The target is UPF0235 protein Msm_1603 from Methanobrevibacter.

Target sequence: MSNKYLNAISSLDNNVFIDIEVSPNSNKFQISGFNEWRNRFEIRIKQVPQKGKANKEIVKELSKIFNCDVSISKGEKSSQKTIVCYNVSIDCILEKLSEIL

Starting nanobody, numbered sequentially along the chain: EVQLVESGGGVVQPGGSLRLSCAASGFTISSYFMYWYRQAAGIERELIASINKDGNTQYVDSVKGRFTISRDNSENTMYLQMNSLRAEDTGLYYCARLKNPYSPIGLDGFYWGQGTLVTVSS

Predicted starting complex, target first:
């Protein structure tokens, strides 16, 4: 389990917040890496950078991956976003991210 | 219109049991993550249990082994079976569903019922 990931992840009230950087126009949705300089997880999405489409894909796909409700808590109109994963433990999120990356 | 109605609260002795119901209308309960929260006097609402779309359940540590969340999709109703009740379980119990993924964080981001009061007298 990587210590560096905790620079982009925090928890509050049984919810986990994750800082991400979004890259549109990919062939597939992917959690593609961790940027140590920006302390953000790199997310590749299929949708074009049109308002609403990118956020909808992010929420849908991360909800599947983490098996929880997901919302955009900050950066709705930015490539640098914070998502909230509801009602999951930070350990569950870290375990899943370690499996993917 | 989304509506949630809790029922089944009451006064019980420590060690007793209650079964709460959350009747849902305006949406199909099995299509969403559903939650139980409780609120003790002077404290913000806290999550206690959840059930996902596939029926898998999660519980906070303070209720694990004592509380069981379930649902009946034919009645569009979620349940909370509460066993081995303690004085600390006293409070208003709410069922909840996230409104949408763009809702504010916190209480305003959820649909809530009116709550049902559980009193564990010691």
């Amino acid at each position: 389990m990587s210590n560096k990931y905790l620079n982009a992840i925090s928890s509050l009230d049984n919810n986990v917040f994750i800082d991400i950087e979004v890259s549109p126009n990919s062939n597939k949705f992917q959690i593609s890496g961790f940027n140590e300089w920006r302390n953000r997880f790199e997310i590749r999405i299929k949708q074009v950078p049109q308002k609403g489409k990118a956020n909808k894909e992010i929420v849908k796909e991360l909800s599947k991956i983490f098996n929880c409700d997901v919302s955009i808590s900050k950066g709705e109109k930015s490539s640098q976003k914070t998502i909230v994963c509801y009602n999951v433990s930070i350990d569950c999120i870290l375990e899943k991210l370690s499996e993917i990356l | 219109e989304v509506q949630l109605v809790e029922s089944g609260g009451g006064v019980v002795q420590p060690g007793g049991s209650l079964r709460l119901s959350c009747a849902a209308s305006g949406f199909t309960i099995s299509s969403y993550f559903m939650y139980w929260y409780r609120q003790a006097a002077g404290i913000e609402r806290e999550l206690i249990a959840s059930i996902n779309k596939d029926g898998n359940t999660q519980y906070v540590d303070s209720v694990k082994g004592r509380f069981t969340i379930s649902r009946d999709n034919s009645e569009n109703t979620m349940y909370l079976q509460m066993n081995s009740l303690r004085a600390e379980d006293t409070g208003l119990y709410y069922c909840a569903r996230l409104k949408n993924p763009y809702s504010p964080i916190g209480l305003d981001g959820f649909y809530w019922g009116q709550g049902t009061l559980v009193t564990v007298s010691s």

All structures here, and all verdicts on whether a swap helps, hurts or leaves binding alone, are computed rather than measured.

The first trial is Y102E, which replaces a tyrosine in the binder's CDR3 loop with glutamate. The starting design is the template, meaning the best design so far, and it cannot be placed reliably on the target, so the tyrosine's contacts are unknown. The swap is predicted to weaken binding and is dropped. The variant's placement is also uncertain, leaving no contacts to explain the result.

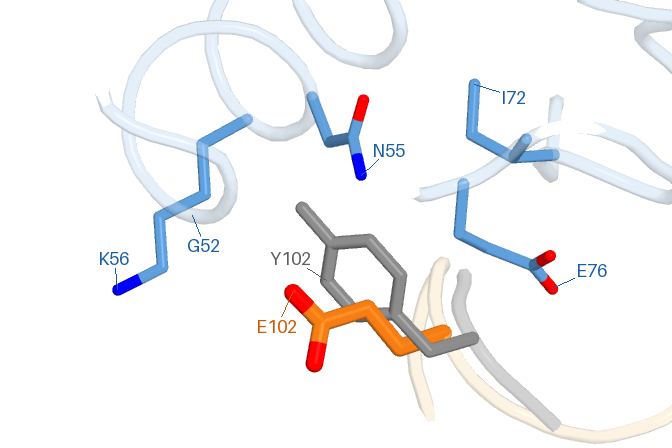
Y102E near target G52, N55, K56, I72 and E76, with the old side chain gray, the new one orange and target residues blue. Only one of the repeated predictions is pictured each time, with dashes for its possible hydrogen bonds; the text follows the consensus of the predictions, so the two can differ.

F33N exchanges a CDR1 phenylalanine, its partners likewise unknown, for a small, polar asparagine. Predicted affinity decreases, so F33 stays. No dependable pose emerges, though the loss of hydrophobic surface is a possible cause.

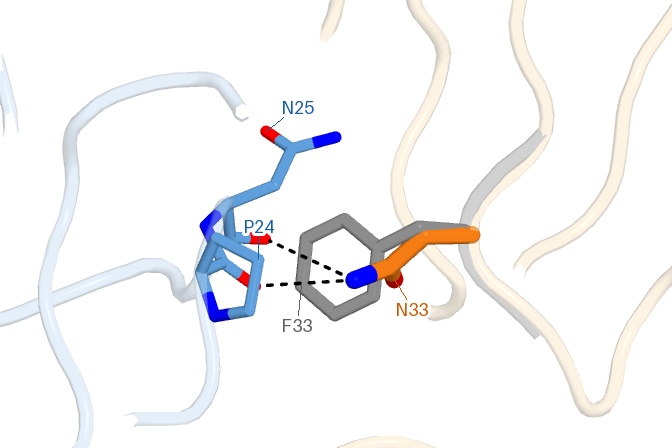
F33N near target P24 and N25, with the old binder laid onto the new pose.

Back in CDR3, Y102Q puts a neutral glutamine in place of the tyrosine. This is predicted to diminish binding. Contacts remain unresolved, but glutamate's negative charge now looks unlikely to be the whole problem at this position.

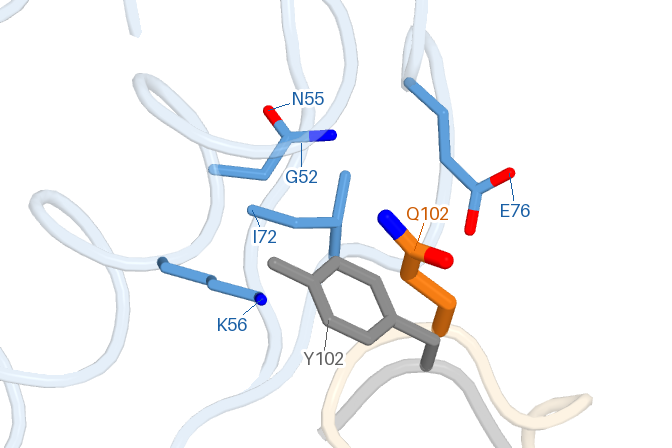
Y102Q with target G52, N55, K56, I72 and E76.

F110L turns a CDR3 phenylalanine with no established contacts into leucine. Predicted affinity falls, and the template keeps F110. Leucine is still hydrophobic, so the ring's size or flat shape may matter, although there is no trustworthy pose to confirm it.

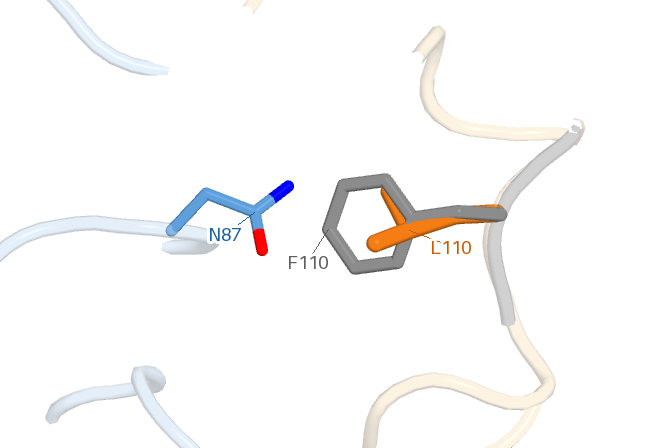
F110L beside target N87, with the old binder overlaid on the new pose.

The next trial, Y102D, replaces the tyrosine with a short, acidic aspartate. The swap is predicted to weaken binding. The complex is again uncertain, but aspartate shares the lack of a ring with glutamate and glutamine.

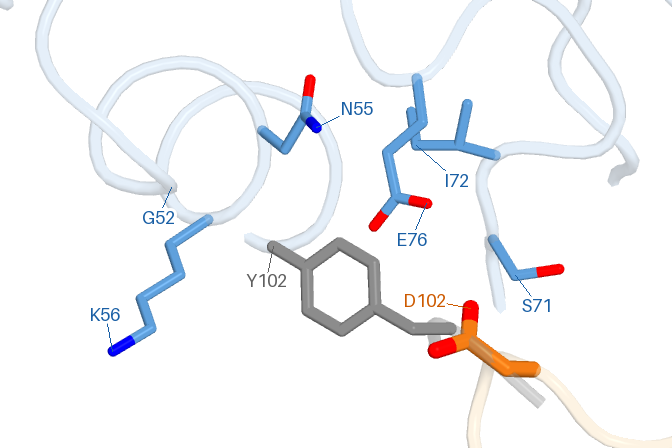
Y102D among target G52, N55, K56, S71, I72 and E76.

F33V trades the CDR1 ring for a compact, branched valine. Predicted affinity decreases. With no settled pose, the tentative reading is that hydrophobic character alone cannot stand in for phenylalanine.

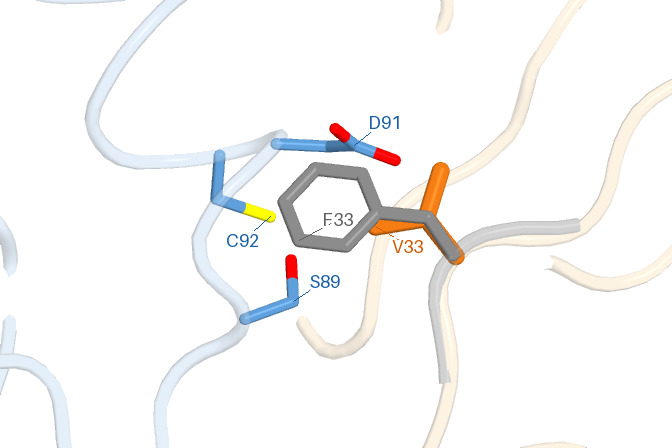
F33V near target S89, D91 and C92, with the old binder laid onto the new pose.

F110Y keeps the CDR3 ring and adds a hydroxyl. The addition is predicted to diminish binding and is set aside. No reliable contacts account for this, though the position may prefer a side chain that is both aromatic and nonpolar.

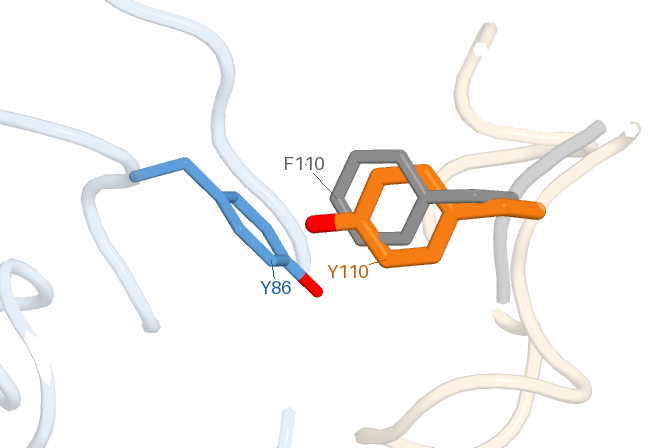
F110Y beside target Y86.

P101Q replaces a rigid CDR3 proline, whose contacts are unknown, with flexible glutamine. Predicted affinity is essentially unchanged, and the template retains proline. The pose stays too uncertain to show why the swap is tolerated.

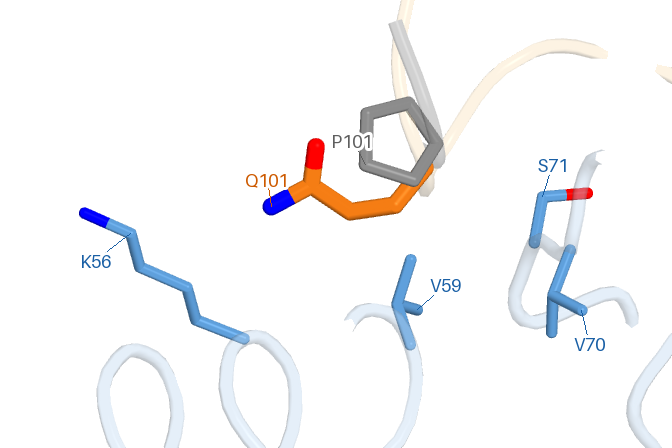
P101Q with target K56, V59, V70 and S71.

F33R puts a long, positively charged arginine where the CDR1 phenylalanine sits. It is predicted to weaken binding, so F33 remains. Contacts are still undefined, but losses with polar, aliphatic and charged replacements suggest that the ring itself is useful.

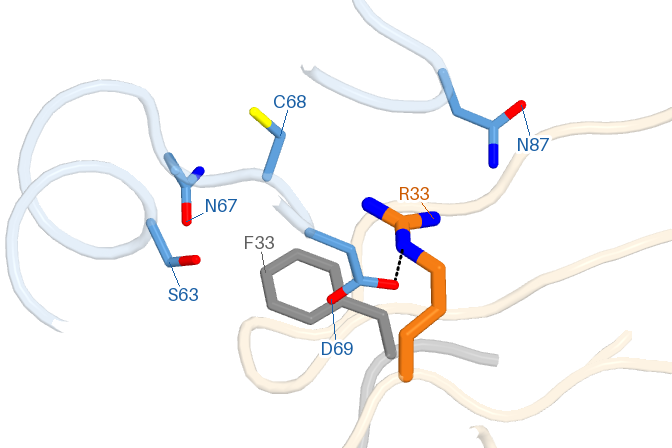
F33R among target S63, N67, C68, D69 and N87.

Y102R tries arginine in place of the CDR3 tyrosine. Predicted affinity drops, leaving the starting design as the template. This variant has no dependable pose either, but acidic, neutral and basic substitutes all trail tyrosine, pointing to its ring more than to charge.

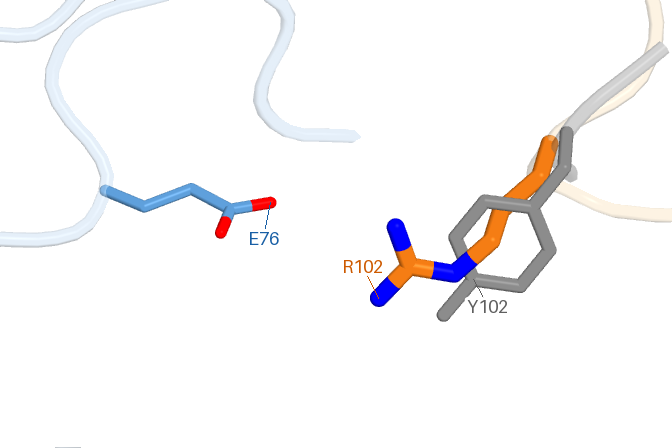
Y102R near target E76, with the old binder overlaid on the new pose.

In CDR2, N52Q lengthens an asparagine with no known partners by one methylene group. The swap is predicted to strengthen binding, and this variant becomes the template. The binder now has a well-defined pose, in which Q52 hydrogen-bonds to both the backbone and the side chain of N67 in a target loop. The extra reach probably brings the amide within range of these polar groups.

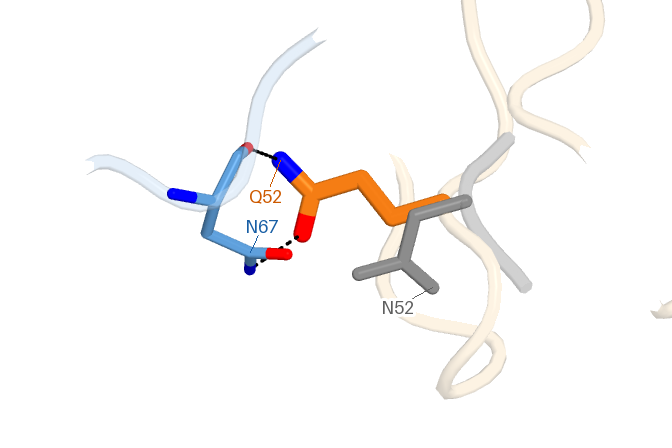
N52Q beside target N67.

N56S, also in CDR2, shortens an asparagine that makes no consistent contact with the target to serine. Predicted affinity increases, and S56 joins Q52 in the template. The serine hydrogen-bonds to target N67, while Q52 gives up hydrogen bonding to that side chain and rests against it instead. Binder Y102 also loses a hydrogen bond to the backbone of target K56, and binder I105 leaves target V84. A small hydroxyl side chain may suit N67 well enough to outweigh those losses.

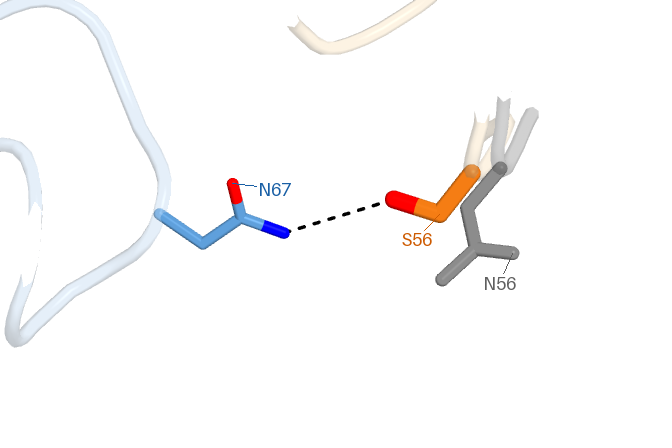
N56S beside target N67.

P104Y places tyrosine at a CDR3 position where proline has no lasting contact with the target. This is predicted to boost binding and is carried forward. Y104 lies against F17, S73, V84 and Y86 on the target's strands, a largely hydrophobic patch that a broad ring is well suited to cover. That coverage probably explains the gain, though the loop's other contacts shift too. Binder Y102 settles against K56 and V59 on a target helix, while binder P101 and I105 stop packing against target S71 and S73, respectively.

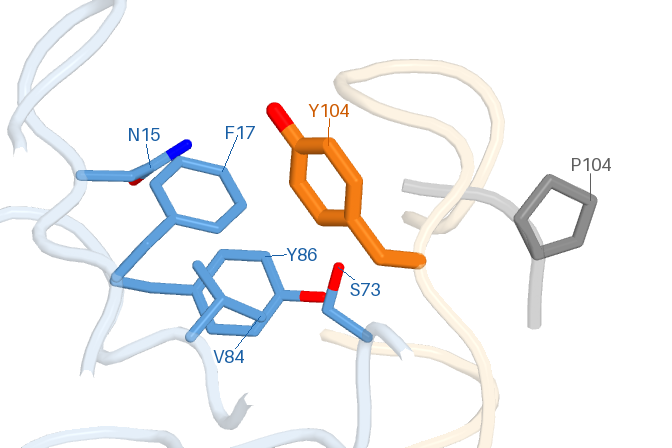
P104Y with target N15, F17, S73, V84 and Y86.

L98V shortens a CDR3 leucine that sits against target D69 and Y86. Predicted affinity decreases sharply, so the template keeps leucine. Valine still touches both residues, and binder Y35 gains packing against D69, but the hydrogen bond from framework Y37 to target N87 disappears. The shorter, beta-branched side chain may change how the neighboring surfaces fit together.

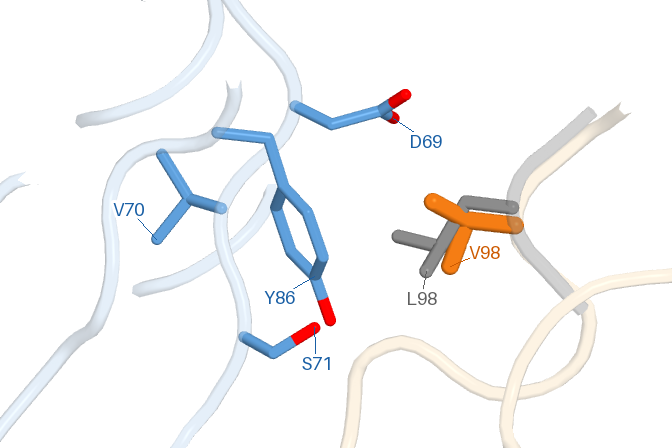
L98V with target D69, V70, S71 and Y86.

L98A cuts the same leucine, the partner of target D69 and Y86, back to a methyl group. The swap is predicted to weaken binding greatly and is discarded. The binder can no longer be placed with confidence. Together with the valine result, this suggests that leucine's full reach helps seat the interface.

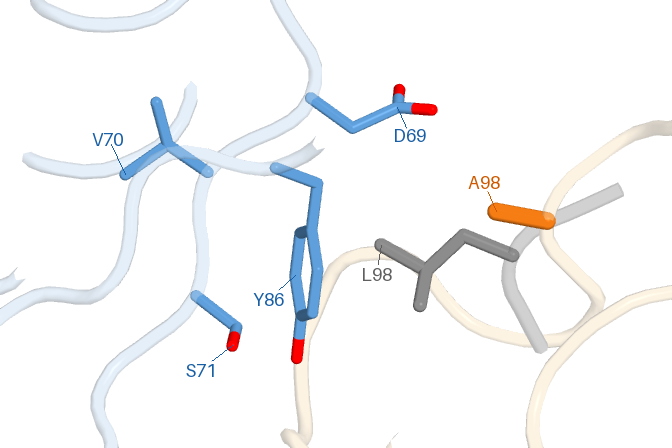
L98A with target D69, V70, S71 and Y86.

Y104N substitutes asparagine for the tyrosine covering target F17, S73, V84 and Y86. Predicted affinity falls steeply, and Y104 stays. Asparagine finds no steady partner. Binder P101 and I105 resume packing against target S71 and S73, but the hydrogen bonds from binder Y37 to target N87 and from the P101 backbone to S71 are lost. Since neither proline nor asparagine engages this patch, tyrosine's advantage likely comes from its ring more than from simply removing proline.

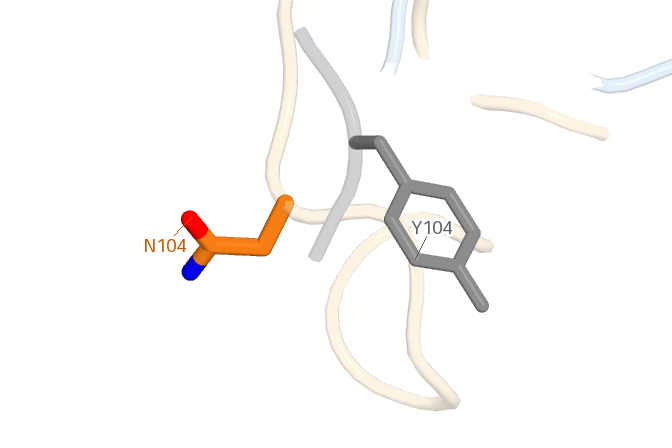
Y104N, with the old binder laid onto the new pose and no target residue close enough to draw.

The best design of the series carries N52Q, N56S and P104Y. It has a confidently modelled interface and is predicted to bind far more strongly than the start.

Its sequence: EVQLVESGGGVVQPGGSLRLSCAASGFTISSYFMYWYRQAAGIERELIASIQKDGSTQYVDSVKGRFTISRDNSENTMYLQMNSLRAEDTGLYYCARLKNPYSYIGLDGFYWGQGTLVTVSS

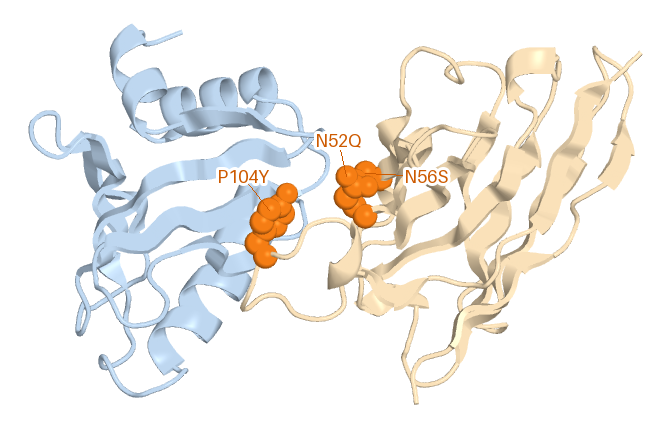
The whole final complex, with the target pale blue, the binder pale orange and the side chains that differ from the start as orange spheres.

Against this target, the predictions favor large hydrophobic side chains in CDR3, supported by well-placed hydrogen bonds. Binder Y104 covers the strand patch of F17, S73, V84 and Y86, while L98 meets target D69 and Y86, and F110 also leans on Y86. Binder Y102 lies against the target's helical N55, K56 and V59, and in CDR1, F33 spans target loop residues N67, C68 and D69.

Around target N67, the favored side chains are neutral and polar: glutamine at binder position 52 and serine at 56. Binder P101 touches target V59 and hydrogen-bonds through its backbone to S71 and I72. Binder Y35 and Y37 hydrogen-bond to target D69 and N87, respectively, and framework L47 touches N87, though no trial varies these three.

The predictions argue most strongly against shrinking L98 or replacing Y104 with a small polar residue. They also disfavor removing the rings at 33, 102 and 110, or adding a hydroxyl at 110, although those comparisons come from designs whose poses are uncertain.